# Side-chain chemistry at a nanobody interface with MrfJ

The site on the bacterial protein MrfJ posed a problem of mixed chemistry. Aromatic side chains lay along a helix among acidic and basic ones, beside a largely polar C-terminal tail. A binder had to cover the nonpolar surface without burying nearby charges unpaired. The structures and binding effects described here were computed, and however plausible, none was measured.

Target sequence: METEYIYFCVGTRIKEKRKYLGLSIVRLAEDMGITQQQFNRYERGTSRISIHYLMYLAEMFHVPVDYFFDQE

Starting nanobody: QVQLQESGGGLVQAGGSLRLSCAASGFTYPIIIMGWYRQAPGKEREFVAAINLDGNTVYADSVKGRFTISRDNAKNTVYLQMNSLKPEDTAVYYCAAIASSLTRFSRYWGQGTQVTVSS

The two are predicted to dock like this:
């Protein structure tokens, strides 16, 4: 499985769940200690998101961490 | 009822082109990613290309520069323009869709369309 495809899918899932929950990129990025631009890069999958950021997002989104990966 | 219907497969000589289409119907949740996989006889299904709602794309290294994925969100249809085809591209091509539900993302598959590239 290609690394680019993995982060593409993870990033897309982050964006769509964040939008569904109505959460702000500004607030999430501030809580994570990163810029909005870096958060956008995570959502596009053009930057490789670190595990601790995924764990934080899982907590904020109220989902298990494996939510962001292929489960089927 | 959810359906993914591929079309556009066929027999083509090496160096030729084909355009695949896949129309999605019956989805009640947004389809956040549409894409293409392929499977040659005796091999595992492999990723080819994907596109999300924003039009961002990703390609397998083996097809970069030769294949182009595009999407018409109004028609829930994805296209794969395949140029400079090689015998190694011979496979059944499957449309795939990832749809968002409240608590998970589900992946759906089409029935497949055969692409055969002769030397």
């Amino acid at each position: 499985m290609e690394t680019e495809y993995i982060y593409f899918c993870v990033g897309t899932r982050i964006k769509e769940k964040r939008k569904y929950l109505g959460l702000s990129i500004v607030r999430l990025a501030e809580d994570m200690g990163i810029t909005q631009q870096q958060f956008n890069r995570y959502e596009r999958g053009t930057s490789r998101i670190s595990i601790h950021y995924l764990m934080y997002l899982a907590e904020m989104f109220h989902v298990p961490v494996d939510y962001f990966f292929d489960q089927e | 009822q959810v359906q993914l219907q591929e079309s556009g497969g066929g027999l083509v000589q090496a160096g030729g082109s084909l355009r695949l289409s896949c129309a999605a119907s019956g989805f009640t949740y947004p389809i956040i990613i549409m894409g293409w996989y392929r499977q040659a006889p005796g091999k595992e299904r492999e990723f080819v290309a994907a596109i999300n709602l924003d039009g961002n794309t990703v390609y397998a290294d083996s097809v970069k520069g030769r294949f182009t994925i595009s999407r018409d969100n109004a028609k829930n249809t994805v296209y794969l323009q395949m140029n400079s085809l090689k015998p190694e591209d011979t496979a059944v091509y499957y449309c795939a869709a990832i749809a968002s539900s409240l608590t998970r993302f589900s992946r759906y598959w089409g029935q497949g369309t055969q692409v055969t590239v002769s030397s």

Residues were numbered sequentially along each chain, without an antibody scheme. In the starting model, binder Ile33, Tyr37, Phe47, Ala50, Asn52 and Val58 covered the helical face bearing target Tyr5, Phe8, Cys9 and Thr12. Binder Asp54, Lys64 and Arg107 formed salt bridges with target Lys15, Glu4 and Asp70, respectively. Each trial made substitutions in the current lead, initially this nanobody, and was compared with it.

## CDR3 and CDR2 around the target helix

Trial 1 combined Ser100Asp and Phe105Leu in CDR3 and scored level with the current lead. Binder Asp100 formed a salt bridge with target Arg13, where serine had lacked a stable partner. Leu105 still lay against Arg13 but lost the phenylalanine's contact with target Tyr67. Gain and loss may have cancelled, and the pair was not kept.

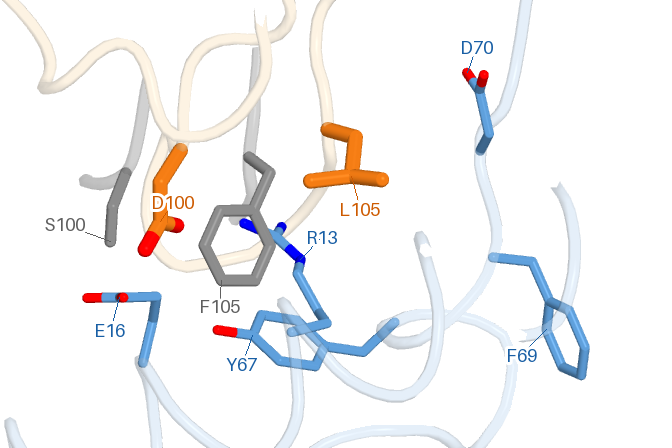
Phe105Leu and Ser100Asp near target Arg13 and Tyr67, with old side chains gray, new ones orange and target residues blue. These views use one predicted model apiece and draw its polar contacts as dashes; the text counts only contacts that most of the models share.

Trial 2 introduced Asn52Val, Leu53Pro and Arg104Lys, and predicted affinity decreased sharply. The variant could not be placed reliably on the target. Binder Asn52 had rested on target Phe8 and hydrogen-bonded to Thr12, whereas the other two residues had only grazed the surface. Valine's side chain could not supply that bond, and proline may have distorted CDR2, but their effects were not separated.

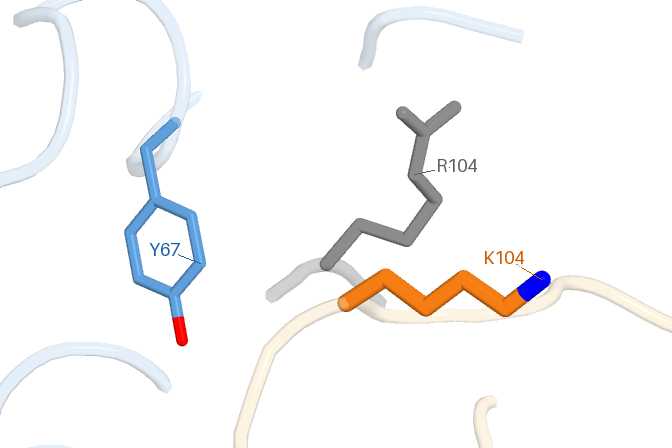
Arg104Lys beside target Tyr67, with the variant superimposed on the earlier pose.

Leu102Ser, in trial 3, left predicted affinity about the same and was set aside. This CDR3 residue kept both its backbone hydrogen bond with target Lys17 and its contact with Tyr20, suggesting that neither required leucine's bulk.

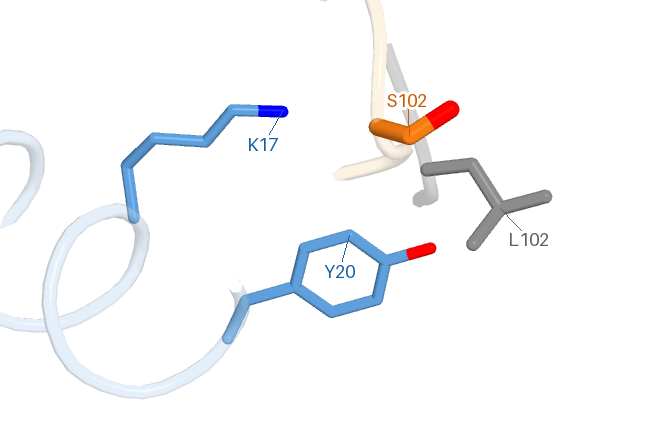
Leu102Ser beside target Lys17 and Tyr20.

## CDR1 and CDR2 along the helical face

In trial 4, Ile32Glu with Ile51Phe scored below the current lead. Binder Ile32, in CDR1, had lain against target Thr12 and Glu16. Glutamate gained a salt bridge with target Arg13, but left Thr12 and brought a negative charge close to Glu16, a repulsion that may have outweighed the gain. Binder Phe51, like the isoleucine, only brushed target Phe8.

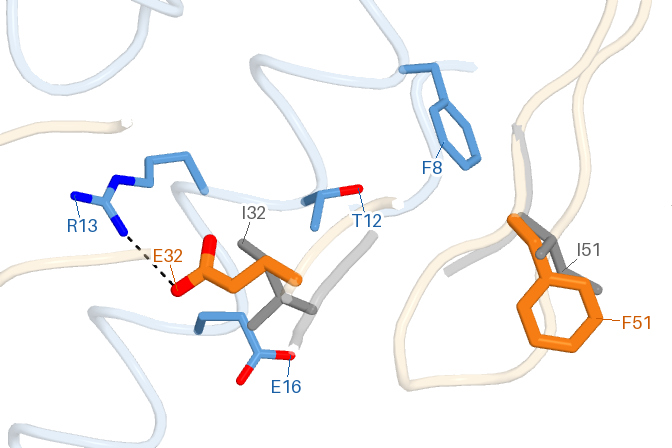
Ile32Glu and Ile51Phe with target Phe8, Thr12, Arg13 and Glu16.

Trial 5 made the single CDR2 substitution Leu53Arg, which was predicted to boost binding. Leucine had scarcely reached target Glu16, whereas the longer, positively charged arginine formed a salt bridge with it. Supplying a partner for this acid probably explained the improvement, and the variant became the current lead.

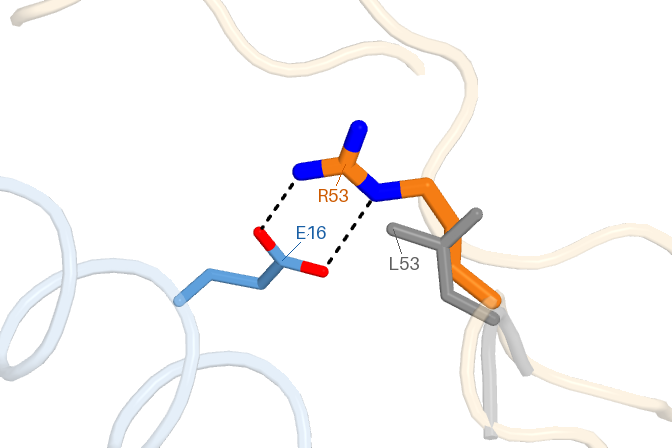
Leu53Arg beside target Glu16.

Ile33Leu, Asp54Gln and Val58Asp, combined in trial 6, scored far below the current lead. No dependable binding arrangement emerged. Binder Ile33 had covered target Phe8, Cys9 and Thr12, while binder Asp54 had paired with target Lys15, and binder Val58 had contacted target Glu4, Tyr5 and Phe8. Altered packing, a lost charge pair and an acid beside Glu4 could each have contributed.

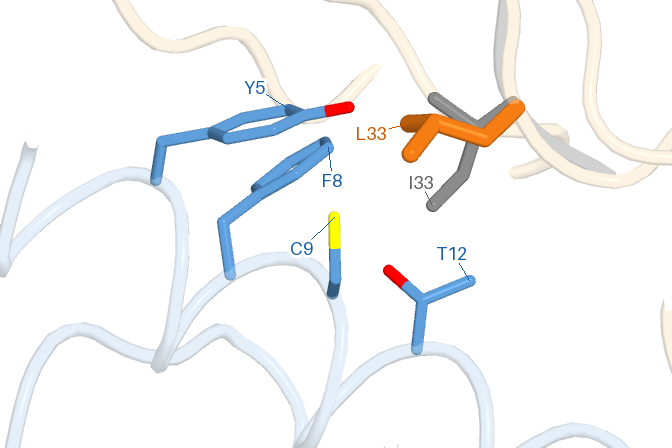
Ile33Leu overlaid on the earlier pose, with target Tyr5, Phe8, Cys9 and Thr12.

## The target's tail and aromatic patch

Trial 7, Ser106Ile, produced no appreciable change in predicted affinity and was not retained. Neither side chain at this CDR3 position held a persistent target contact, so the added nonpolar surface apparently had nothing to cover.

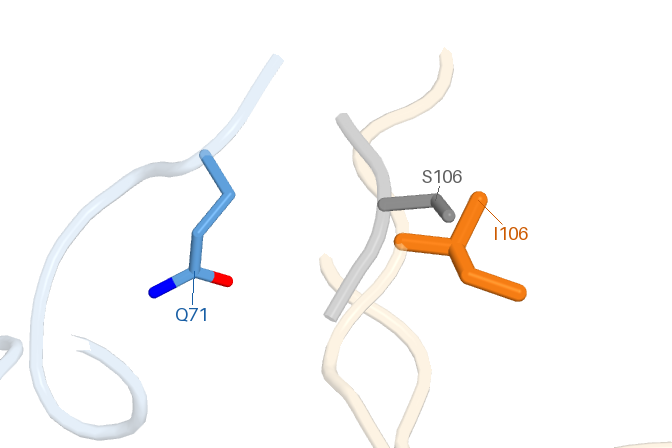
Ser106Ile with target Gln71.

In trial 8, Ile32His, Ile33His and Ile51Trp were predicted to diminish binding greatly. The complex could no longer be modelled with confidence. The two CDR1 isoleucines had together covered target Phe8, Cys9, Thr12 and Glu16, and flat, polar histidines may have fitted this surface poorly. The bulky tryptophan could also have disturbed CDR2.

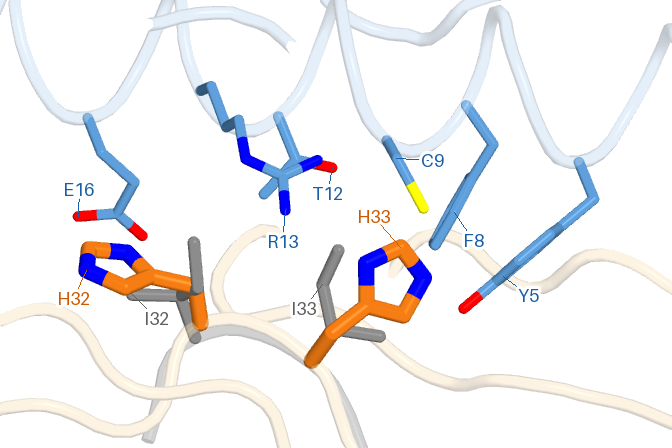
Ile33His and Ile32His overlaid on the earlier pose, near target Phe8, Cys9, Thr12 and Glu16.

Trial 9 changed CDR2 through Asn56Asp, Thr57Ser and Val58Ala, and scored on a par with the current lead, which stayed in place. Binder Asp56 gained a salt bridge with target Lys15 and closer contact with target Arg44, while binder Ser57 remained peripheral. The smaller Ala58 still met target Glu4 and Phe8 but no longer reached Tyr5. New polar contacts may have balanced the lost packing.

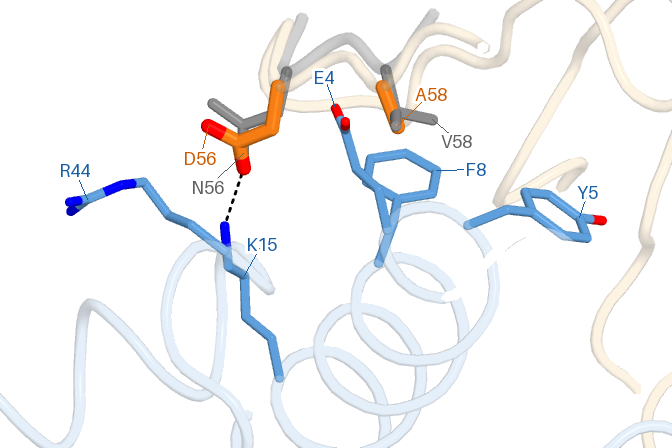
Val58Ala and Asn56Asp with target Glu4, Tyr5, Phe8, Lys15 and Arg44.

With Ile33Arg, Ile51Leu and Leu102Phe in trial 10, predicted affinity decreased steeply. No credible pose was obtained, possibly because a long, charged arginine could not replace isoleucine against target Phe8, Cys9 and Thr12. All three variants altering binder Ile33 had now fared very poorly, suggesting a demanding fit, although each carried other substitutions.

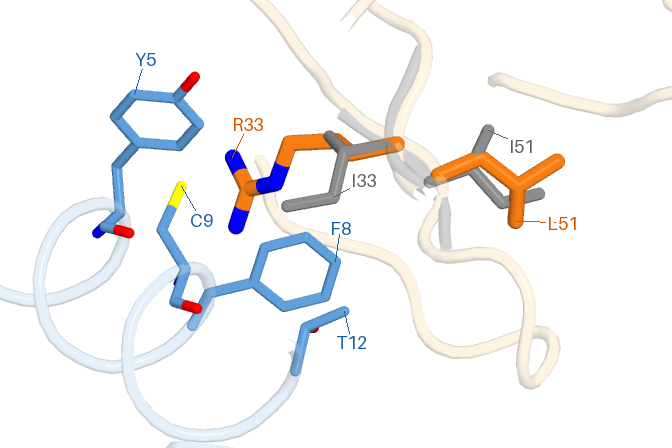
Ile33Arg and Ile51Leu superimposed on the earlier pose, with target Tyr5, Phe8, Cys9 and Thr12.

## CDR2 and the base of CDR3

Arg53Ala, in trial 11, scored below the current lead. The salt bridge with target Glu16 disappeared, and the short, neutral alanine found no lasting contact in its place. This supported the inference that the charge pair was useful.

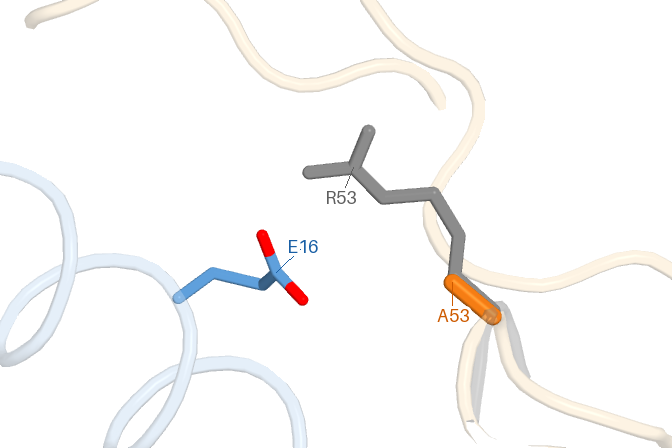
Arg53Ala beside target Glu16.

Trial 12 tested Ile51Met, which left predicted binding essentially unchanged and was not adopted. Both residues made only glancing contact with target Phe8, so this CDR2 position seemed to contribute little directly.

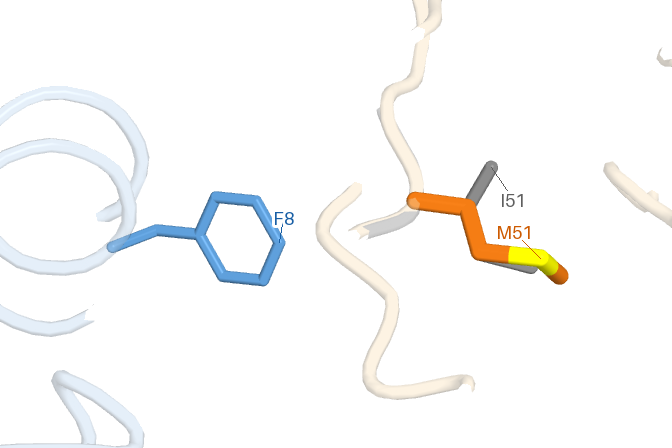
Ile51Met beside target Phe8.

In trial 13, Arg53Gly was predicted to diminish binding. Glycine, like alanine, offered target Glu16 no partner. It may also have loosened the loop, but the missing salt bridge was the simpler explanation for both results.

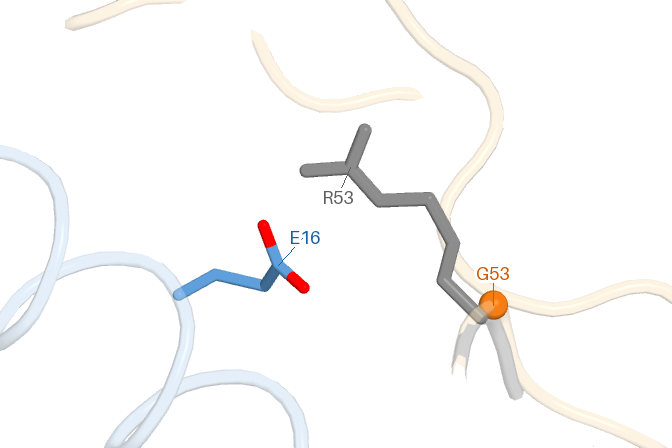
Arg53Gly beside target Glu16.

Trial 14 placed Ile98Pro at the base of CDR3, and the variant scored far below the current lead. Isoleucine had only skimmed target Tyr5, Cys9, Arg13 and Asp70. With proline the binder shifted, so that Pro98 met target Gln71 while binder Tyr37 and Ala50 lost their contacts with target Tyr5. Proline's constrained backbone probably redirected the loop, with consequences across the interface.

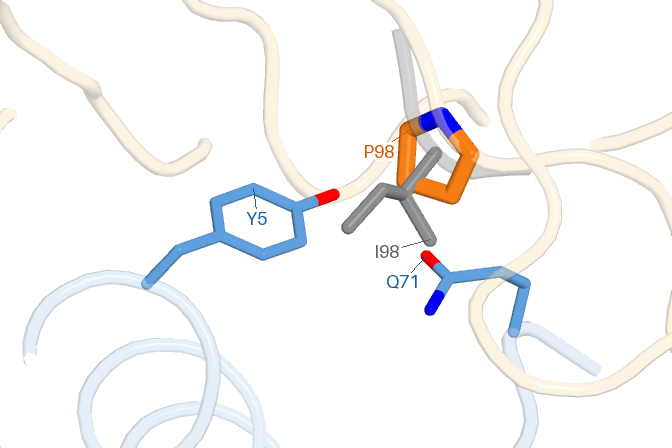
Ile98Pro with target Tyr5 and Gln71, the old binder superimposed on the new pose.

Predicted affinity decreased with Arg53Asp in trial 15. Aspartate could not pair with the similarly charged target Glu16 and made no stable contact. The decline resembled those with alanine and glycine, pointing to loss of the arginine more than to added repulsion. The lead from trial 5 still stood.

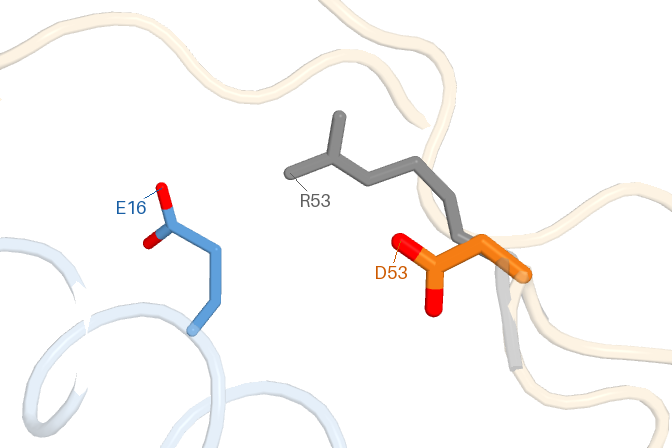
Arg53Asp beside target Glu16.

## CDR3 between the helix and the tail

Trial 16 combined Ile98Ser, Ser100Asp and Phe105Leu, scored above the current lead and replaced it. The small, polar Ser98 hydrogen-bonded to target Tyr5 and Asp70, and binder Asp100 paired with target Arg13. Binder Leu105 gave up target Tyr67 and lay against Arg13, Phe69 and Asp70. Both it and binder Arg107 formed backbone-to-backbone hydrogen bonds with target Gln71, although binder Tyr37 lost target Tyr5 and binder Ile32 lost target Thr12.

Ser100Asp and Phe105Leu had been neutral together in trial 1, so serine may have allowed CDR3 to settle along the tail. That earlier trial used a different lead, however, and the substitutions may have depended on one another.

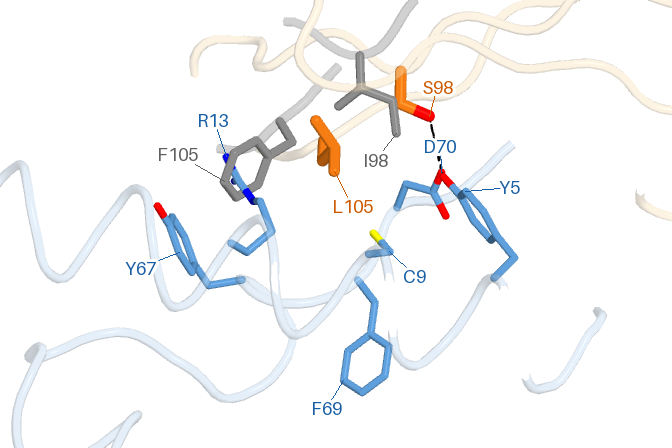
Phe105Leu and Ile98Ser with target Tyr5, Arg13, Tyr67, Phe69 and Asp70.

Ser98Arg, in trial 17, was predicted to diminish binding severely. Arginine formed a salt bridge with target Asp70, but the serine's hydrogen bond to target Tyr5 was lost, as were the backbone bonds from binder Leu105 and Arg107 to target Gln71. The large side chain probably pushed loop and tail apart, at a cost the charge pair could not repay.

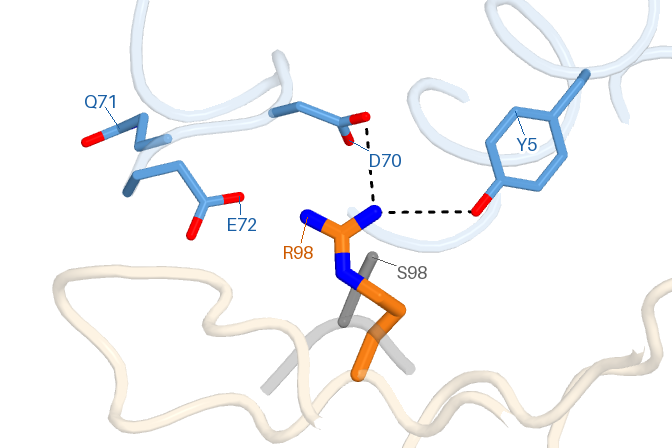
Ser98Arg with target Tyr5, Asp70, Gln71 and Glu72.

Trial 18 joined Thr103Gly with Ser106Ile, and predicted affinity increased, so both were kept. Binder Thr103 had lacked a regular partner, whereas Gly103 made a backbone hydrogen bond with target Arg13, perhaps because glycine allowed a turn less accessible to threonine. Binder Ile106, like the serine, merely grazed target Gln71. Its neutrality in trial 7 made glycine the likelier cause, although CDR3 had since changed.

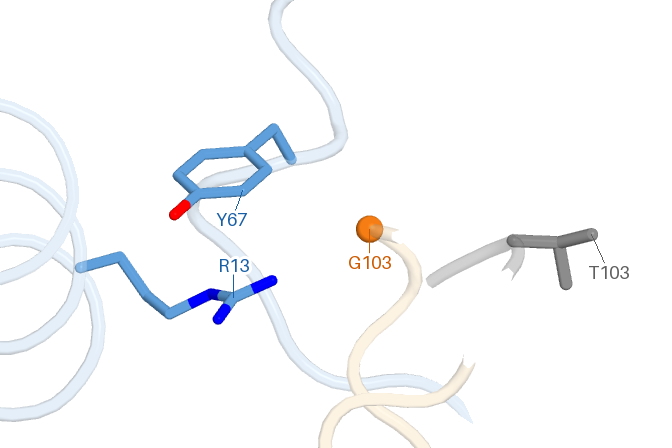
Thr103Gly with target Arg13 and Tyr67, the old binder superimposed on the new pose.

## The interface as a whole

The best design was the variant from trial 18, carrying Leu53Arg, Ile98Ser, Ser100Asp, Thr103Gly, Phe105Leu and Ser106Ile. It scored far above the starting nanobody, and its interface was predicted with confidence.

Final sequence: QVQLQESGGGLVQAGGSLRLSCAASGFTYPIIIMGWYRQAPGKEREFVAAINRDGNTVYADSVKGRFTISRDNAKNTVYLQMNSLKPEDTAVYYCAASADSLGRLIRYWGQGTQVTVSS

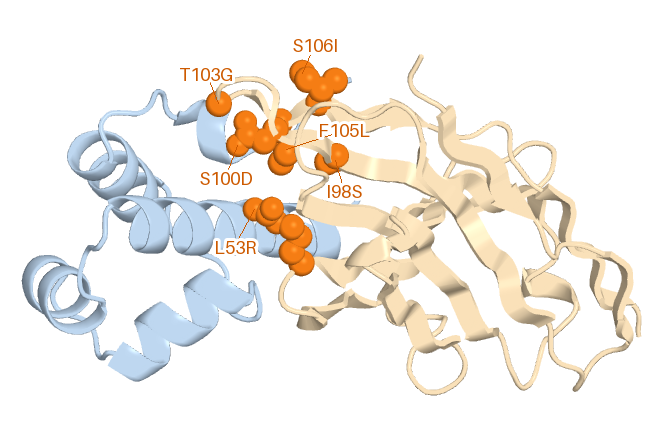
The final complex, with the target pale blue, the binder pale orange and side chains differing from the start shown as orange spheres.

The predictions favored a nonpolar center over target Tyr5 and Phe8, supplied by binder Ile33, Phe47, Ala50 and Val58, with binder Asn52 hydrogen-bonded to target Thr12. Complementary charges surrounded it: binder Arg53, Asp54 and Asp100 met target Glu16, Lys15 and Arg13, respectively, and binder Arg107 met target Glu2 and Asp70. Of these, Arg53 had the most direct support. In CDR3, the preferred combination was a small hydrogen-bonding residue at position 98, glycine at 103 and leucine at 105, with the backbone paired to target Gln71.

The predictions argued against proline or arginine at binder position 98 and against small or acidic residues at 53. Less certainly, because the substitutions came in groups, they disfavored replacing binder Ile33 or Asn52, or placing an acid at position 32 near target Glu16. A new salt bridge did not by itself ensure higher predicted affinity, and appeared most useful when the surrounding packing and backbone hydrogen bonds were largely preserved.